A lone tryptophan, set in a loop, is the most distinctive residue of this site, which also takes in a helix bearing both acidic and greasy side chains and a short stretch of strand. The target is a type II toxin-antitoxin system RelE/ParE family toxin from Nocardiopsis, or possibly one domain of it, and the binder is a helical minibinder of 94 residues.

Target sequence: MYKVDFDDVAKEQLRELPEHLRPPLAALMDLLELQPWSGAPYNRARPDANIRVHSLGEESQCSVIYLIVDHLELVEILRIIWVD

Starting binder: SLRRANRRLQRVARRIMRGVAGNPRLARAVQKIARAMSFLVAKAGQFSPQQRREIIRAAQRRFREILAGPLGPLINQRLAREFARLLEQMEAAA

Predicted complex (target, then binder):
Amino acid sequence: MYKVDFDDVAKEQLRELPEHLRPPLAALMDLLELQPWSGAPYNRARPDANIRVHSLGEESQCSVIYLIVDHLELVEILRIIWVD
Amino acid sequence: SLRRANRRLQRVARRIMRGVAGNPRLARAVQKIARAMSFLVAKAGQFSPQQRREIIRAAQRRFREILAGPLGPLINQRLAREFARLLEQMEAAA
Repeated sequence: MYKVDFDDVAKEQLRELPEHLRPPLAALMDLLELQPWSGAPYNRARPDANIRVHSLGEESQCSVIYLIVDHLELVEILRIIWVD
Repeated sequence: SLRRANRRLQRVARRIMRGVAGNPRLARAVQKIARAMSFLVAKAGQFSPQQRREIIRAAQRRFREILAGPLGPLINQRLAREFARLLEQMEAAA
């Protein structure tokens, strides 16, 4: 099972994250612990790459970009980006 | 349907968590599986059927690990069987 951590930039973005997006982010983190490879590739030209993206929100208005470090069983959330 | 099976899964998860509330680490472990399934269902369109099945199978493995672990006996046996059965229903509906 993977451990999920936040990059320093993502920590700052988390502090400003709207409250209605916090429950789905927590649920995403639990999903990433089980299976992190389910996200879309950040770069579509590299579909097997270890930088992945998931969307949050009912309108998919929030993107979570993360890195899989498979040999450490670690997921590092790099960016949380949203539009209001 | 996947959504219906998940609603039932969430209810069983809450019953398990209430029954083991004296052990927050165990309650949290069950909660994490339930929340992962809720994300899967809420965003099902982001996943292929195969990806949905892989996530659910990972949840099944995790729940079996919890039950096999030292705190597994604290979970009500009937609720544990129902939770496992509902994960199977979710996999079939994926």

Every structure and verdict here is a computed view of the interface, and none comes from the bench. Each candidate carries one or more changes to the binder and is compared with the parent, the best design up to that point.

The binder's K32, on its second helix, packs against the target's D30 and forms salt bridges with D30 and E33. Is K to F at position 32 predicted to be enhancing, neutral or detrimental? Strongly detrimental. The candidate has no reliable pose, so its contacts cannot be read. An uncharged ring probably makes a poor partner for two carboxylates.

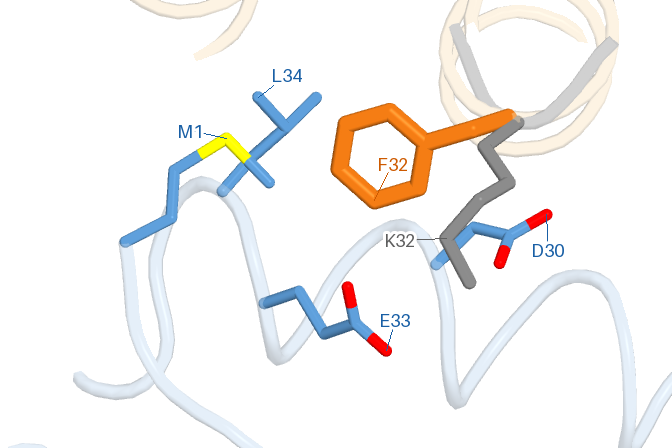
K to F at position 32 beside the target's D30 and E33, with the old side chain gray, the new one orange and target residues blue. Here and below, any dashes link polar atoms that lie close in one sampled model; only those that persist from model to model count as bonds in the text.

One turn along, R35 lies against the target's A26, A27 and D30, pairing its charge with D30. Does R to G at position 35 make a stronger predicted binder than the parent? No, an equivalent one, and the parent stays. Glycine only grazes A27 and D30. The binder's K32 loses its bridge to D30 but packs on E33, and its Q46 loses hydrogen bonds to the target's H54 and S55. These contacts do not explain the even result.

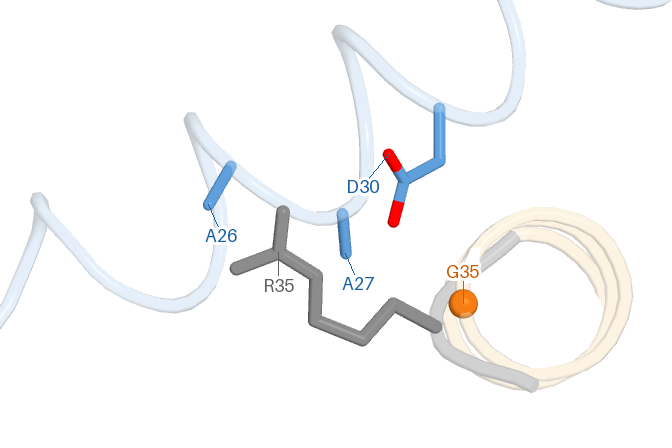
R to G at position 35, with the target's A26, A27 and D30.

On the binder's third helix, R62 rests on the target's M1 and L34. Does R to K at position 62 do anything to predicted binding? Yes, it weakens it. Lysine keeps L34 but loses M1, and the binder's Q46 drops its hydrogen bond to the target's H54. The charge is unchanged, so arginine's reach and broad tip may be what counts.

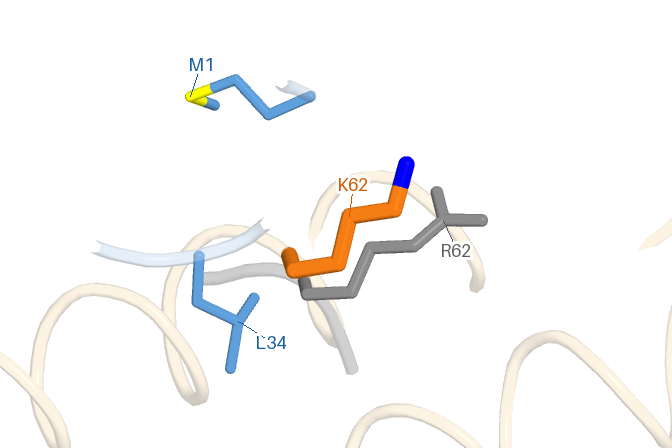
R to K at position 62, with the target's M1 and L34.

Back on the second helix, K43 donates hydrogen bonds to the target's S60 and the backbone of G57. Does K to Q at position 43 improve modelled binding? Yes, it improves, and this candidate becomes the parent. Glutamine merely brushes the target's S55 and G57, so its contacts offer no explanation. Perhaps a neutral side chain costs less to draw out of water here.

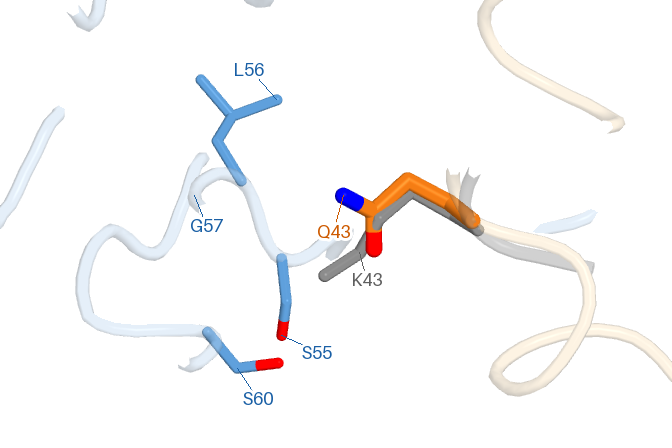
K to Q at position 43, with the target's S55, G57 and S60.

The binder's small A36 sits against the target's D30 and L31. With A to R at position 36, how is the candidate expected to bind? Far more weakly than the parent. Arginine adds packing on the target's L34, a salt bridge to E33 and a hydrogen bond to the D30 backbone. But the binder's K32 loses its bridge to D30, R35 shifts its packing from D30 to A27, and F47 leaves the target's S38. The large side chain seems to win its contacts by unsettling the surrounding fit.

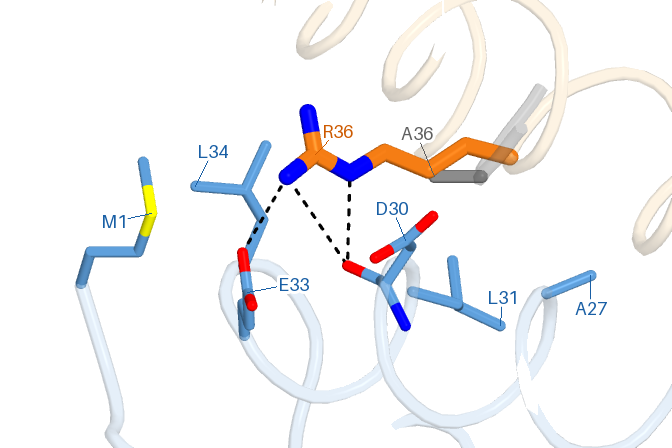
A to R at position 36, with the target's D30, L31, E33 and L34.

In the parent, R35 bridges to the target's D30, L40 grazes L31, and Q43 brushes S55 and G57. Are R to K at position 35, L to M at 40 and Q to A at 43 together enhancing, neutral or detrimental in the prediction? Strongly detrimental. K35 packs on D30 without a salt bridge, while M40 and A43 make no lasting contact. Elsewhere some packing is gained and some lost, and the binder's Q51 gives up a hydrogen bond to the target's S38 backbone. No one change can be blamed.

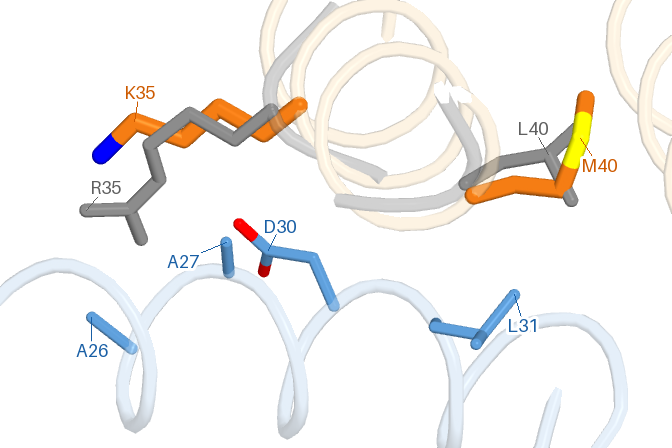
R to K at position 35 and L to M at 40, with the target's A27, D30 and L31.

The binder's R35 and A36 both meet the target's D30, A36 also touches L31, and F47, in a loop, packs on S38 and H54. Do R to Q at position 35, A to R at 36 and F to V at 47 give a stronger predicted binder? No, a far weaker one, with no dependable pose. Arginine at 36 is damaging alone and may be enough to account for this.

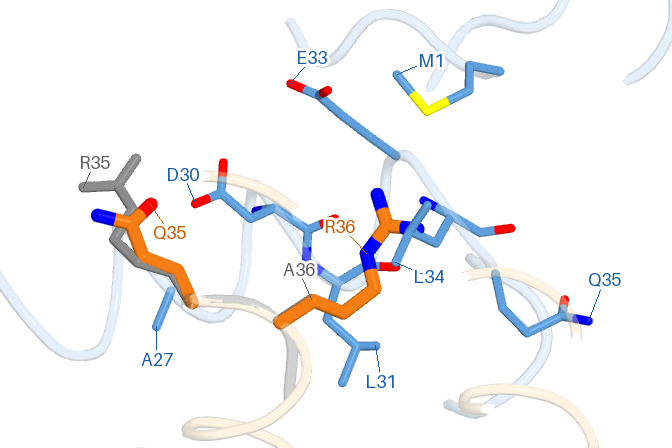
A to R at position 36 and R to Q at 35, laid onto the parent's pose near the target's D30, L31 and E33.

The binder's Q46 hydrogen-bonds to the target's H54 and the S55 backbone, while E54 and A59 on its third helix skim the target's Q35 and L34. Do Q to G at position 46, E to D at 54 and A to Q at 59 affect computed binding? Yes, they weaken it greatly, and the pose becomes uncertain. Glycine might loosen the helix, or glutamine might crowd L34, but the effects cannot be separated.

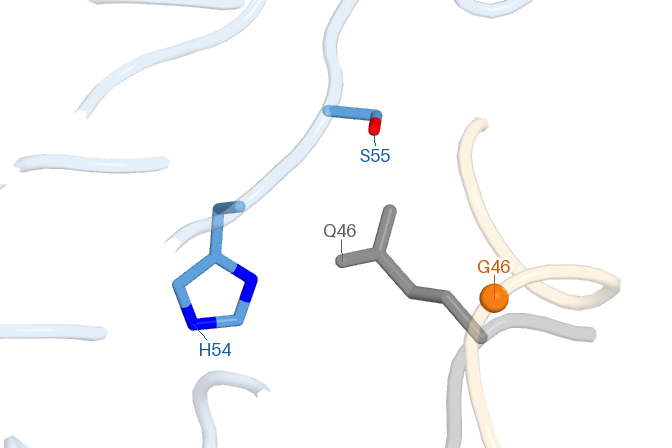
Q to G at position 46, with the target's H54 and S55.

The binder's L40 only just reaches the target's L31. Does L to I at position 40 improve on the parent's predicted binding? No, it declines. Isoleucine does pack on L31, as does the binder's F47, but F47 leaves the target's S38. The binder's K32 trades its bridge to D30 for packing on E33, and A36 loses D30. Branching close to the backbone may nudge the helix out of its best position.

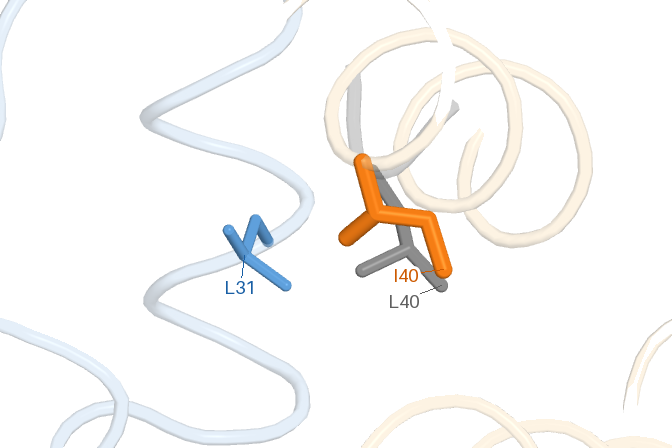
L to I at position 40, with the target's L31.

The parent still has K32 bridging the target's D30 and E33. How does K to N at position 32 leave the candidate binding in the model? More weakly than the parent. Asparagine hydrogen-bonds to both acids and the D30 backbone and packs on the target's M1, while the binder's Q51 and I55 lose their holds on the target's S38 and Q35. Neutral hydrogen bonds seem only a partial substitute for lysine's charge pairs.

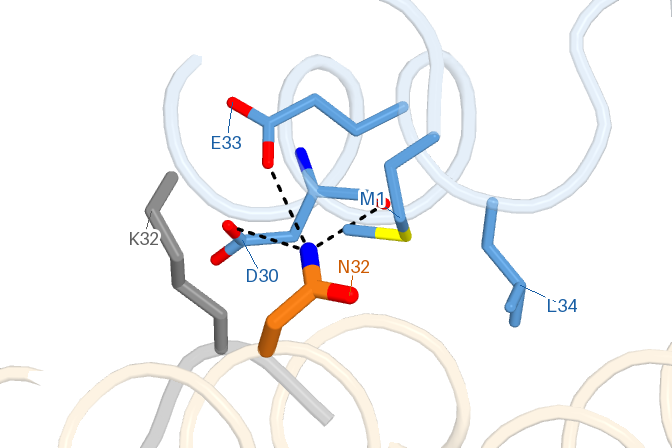
K to N at position 32, with the target's M1, D30 and E33.

The binder's K32 and R35 share the target's D30, K32 also pairs with E33, and Q46 bonds to H54 and S55. Is the predicted effect of K to R at position 32, R to N at 35 and Q to S at 46 enhancing, neutral or detrimental? Strongly detrimental. R32 only packs on D30, N35 packs and hydrogen-bonds there, and S46 makes no steady contact. The binder's Q51 also loses the target's S38 backbone. The missing salt bridges may matter, though the changes are entangled.

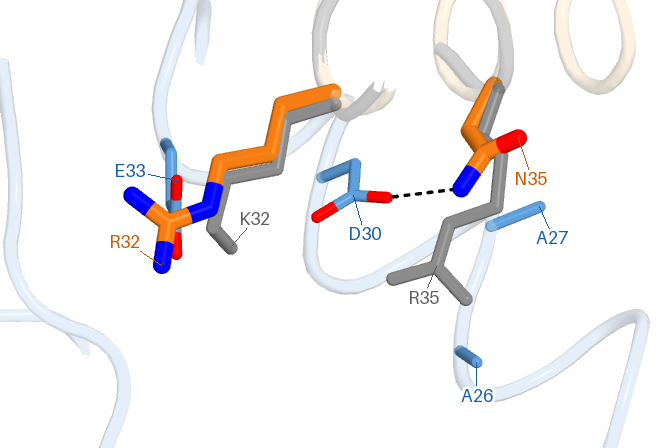
R to N at position 35 and K to R at 32, with the target's D30 and E33.

Is K to R at position 32 alone, replacing the lysine that bridges the target's D30 and E33, a stronger predicted binder? No, far weaker. Arginine keeps the E33 bridge but only packs on D30, and the binder's Q51 again loses its bond to the target's S38. Positive charge is apparently not enough, and lysine's compact tip may fit these acids better. This change could by itself explain the preceding result.

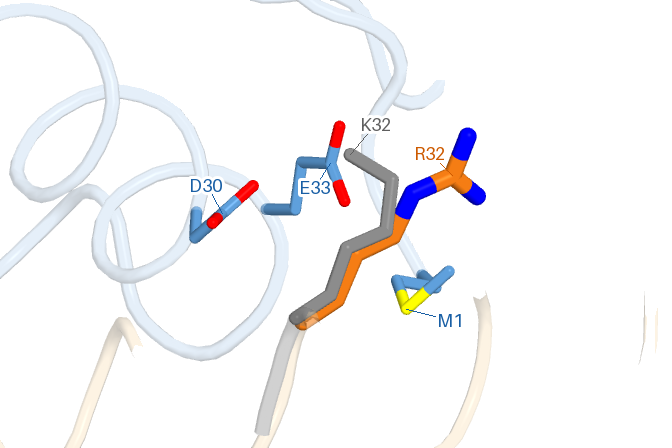
K to R at position 32, with the target's M1, D30 and E33.

Does K to H at position 32, at the same pair of target acids, do anything to expected binding? Yes, it weakens it sharply. Histidine packs on D30 but bridges to neither acid, and the binder's Q51 loses the same bond. It is mostly uncharged at neutral pH and, like phenylalanine and arginine, has a broad, flat end that may sit badly here.

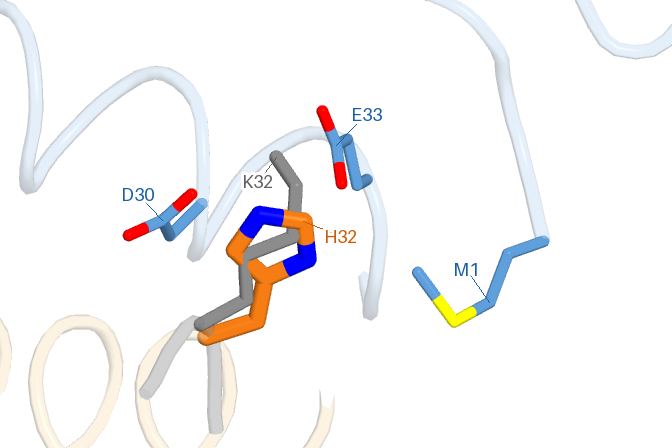
K to H at position 32, with the target's M1, D30 and E33.

The binder's A44, late in the second helix, has no steady contact with the target. Does A to S at position 44 improve predicted binding? Yes, it improves, and this candidate is the new parent. Serine has no steady contact either, so any benefit is presumably indirect.

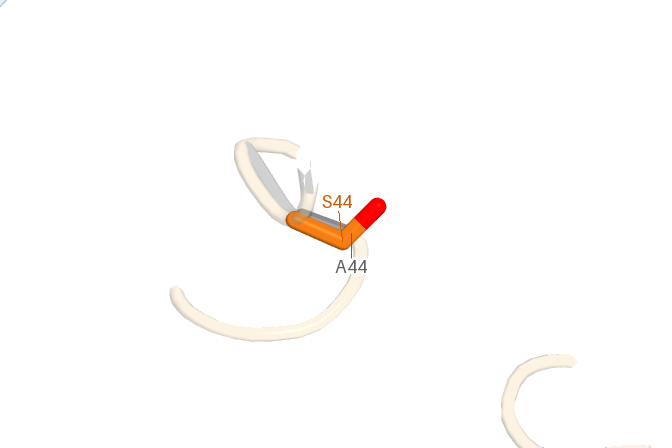
A to S at position 44, with no target residue near enough to draw.

The binder's Q51, on the third helix, now only brushes the target's S38, while A5 in the first helix and L71 in a loop make no regular contact. With A to V at position 5, Q to Y at 51 and L to E at 71, how is the candidate predicted to bind? More tightly than the parent, and all three changes are carried forward. Y51 packs on the target's Q35, W37 and S38 and hydrogen-bonds to the W37 backbone. The binder's E54 gains a hydrogen bond to Q35, while Q43 loses one to the G57 backbone and I55 leaves S38. V5 and E71 make no steady contact. A ring with a hydroxyl suits this partly polar loop, but this candidate does not isolate its contribution.

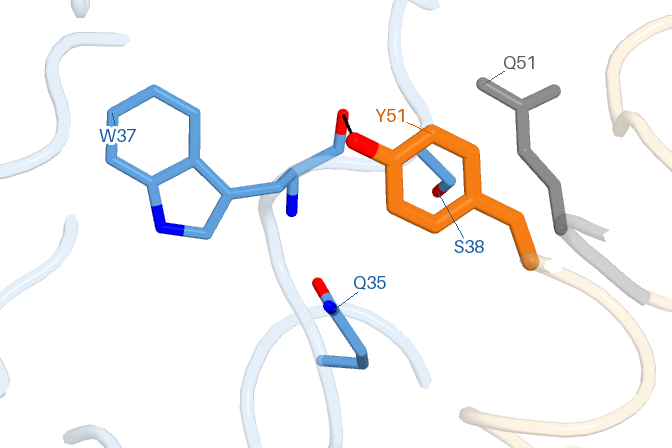
Q to Y at position 51, with the target's Q35, W37 and S38.

In this parent, K32 bridges the target's D30 and E33, A36 packs on D30 and L31, and L40 packs on L31. Are K to A at position 32, A to L at 36 and L to E at 40 computed to be enhancing, neutral or detrimental? Strongly detrimental, with no trustworthy pose. Removing the lysine, enlarging the alanine and putting an acid beside a leucine could each contribute.

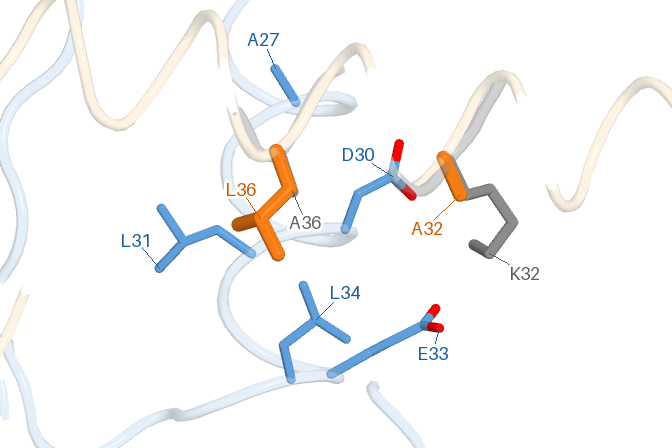
A to L at position 36 and K to A at 32, laid onto the parent's pose near the target's D30, L31 and E33.

The binder's F47 packs on the target's L31, S38 and H54, its E54 bonds to Q35, and its I55 packs on L31 and Q35. Do F to L at position 47, E to Y at 54 and I to L at 55 make a stronger predicted binder? No, a much weaker one, without a credible pose. Side-chain shape may matter around L31, though the lost hydrogen-bonding glutamate or the added ring could also be responsible.

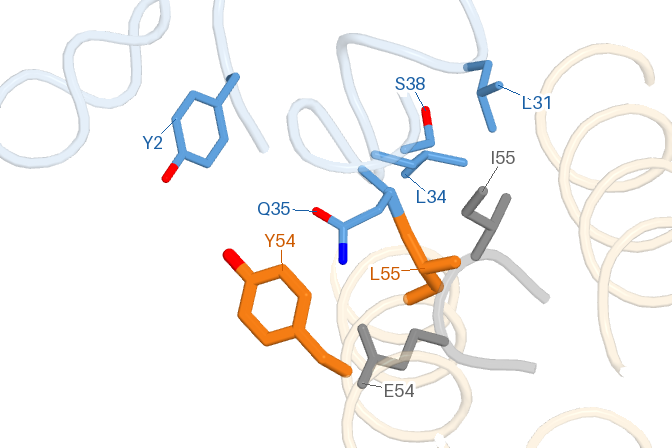
I to L at position 55 and E to Y at 54, with the target's L31, L34, Q35 and S38.

On the third helix, A58 touches the target's L34. Does A to E at position 58 do anything to modelled binding? Not really, it is neutral, and the alanine stays. Glutamate also packs on L34, perhaps through its carbon stem while its charge stays in water.

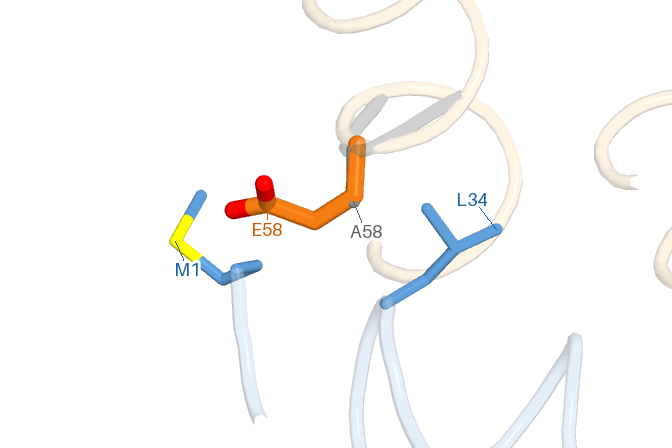
A to E at position 58, with the target's M1 and L34.

The binder's Y51 lies across the target's Q35, W37 and S38 and bonds to the W37 backbone. Does Y to V at position 51 improve predicted binding? No, it declines. Valine reaches only S38. The binder's I55 regains S38, but its F47 loses L31 and its E54 loses the bond to Q35. This supports a role for tyrosine in the earlier gain, although valine is not the original glutamine.

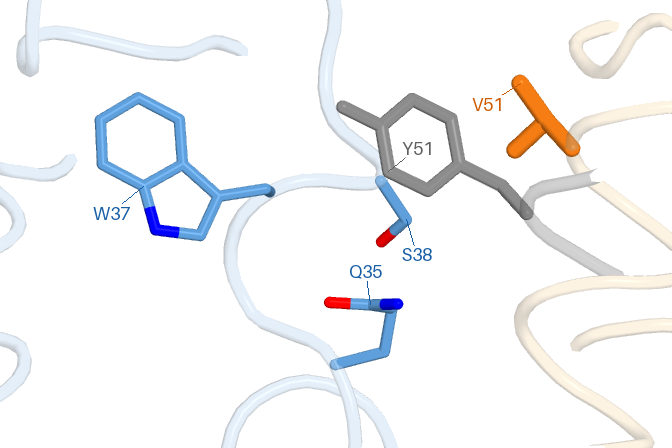
Y to V at position 51, with the target's Q35, W37 and S38.

The best design overall therefore carries A to V at position 5, K to Q at 43, A to S at 44, Q to Y at 51 and L to E at 71. It is predicted to bind far better than the start, with a confidently modelled interface.

Final binder: SLRRVNRRLQRVARRIMRGVAGNPRLARAVQKIARAMSFLVAQSGQFSPQYRREIIRAAQRRFREILAGPEGPLINQRLAREFARLLEQMEAAA

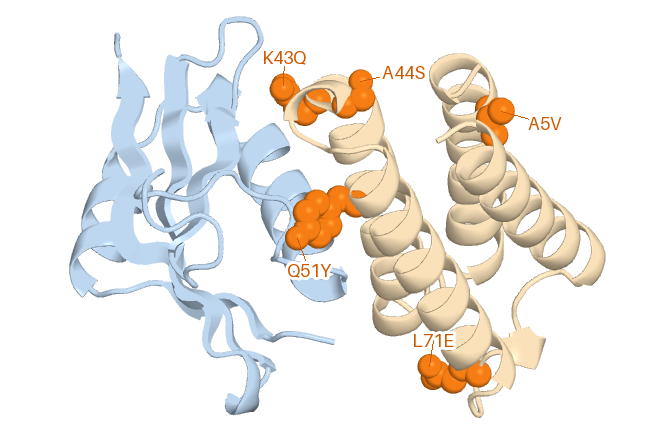
The whole final complex, with the target pale blue, the binder pale orange and the side chains that differ from the start as orange spheres.

What, then, does this target want? At its acidic D30 and E33, the predictions favor lysine at binder position 32, where phenylalanine, histidine, arginine and, less severely, asparagine all fall short. The binder's R35 also pairs with D30 but looks dispensable, since glycine does about as well. Around the target's L31, they favor a small alanine at 36 and leucine at 40. The binder's F39, never changed, covers the target's A27, L28, L31 and L56. Its F47 and I55 complete that greasy patch and Q46 bonds to the target's strand, though these three are changed only in groups.

At the target's W37 loop, the predictions favor tyrosine at binder position 51, which both packs and hydrogen-bonds, with E54 bonding to the target's Q35 nearby. They prefer arginine to lysine at 62, against the target's M1 and L34, and tolerate alanine or glutamate at 58. They also favor glutamine over lysine at 43 and serine over alanine at 44, for reasons the contacts leave open. They argue against arginine at 36, valine at 51, and assuming that a look-alike side chain or an added contact will help.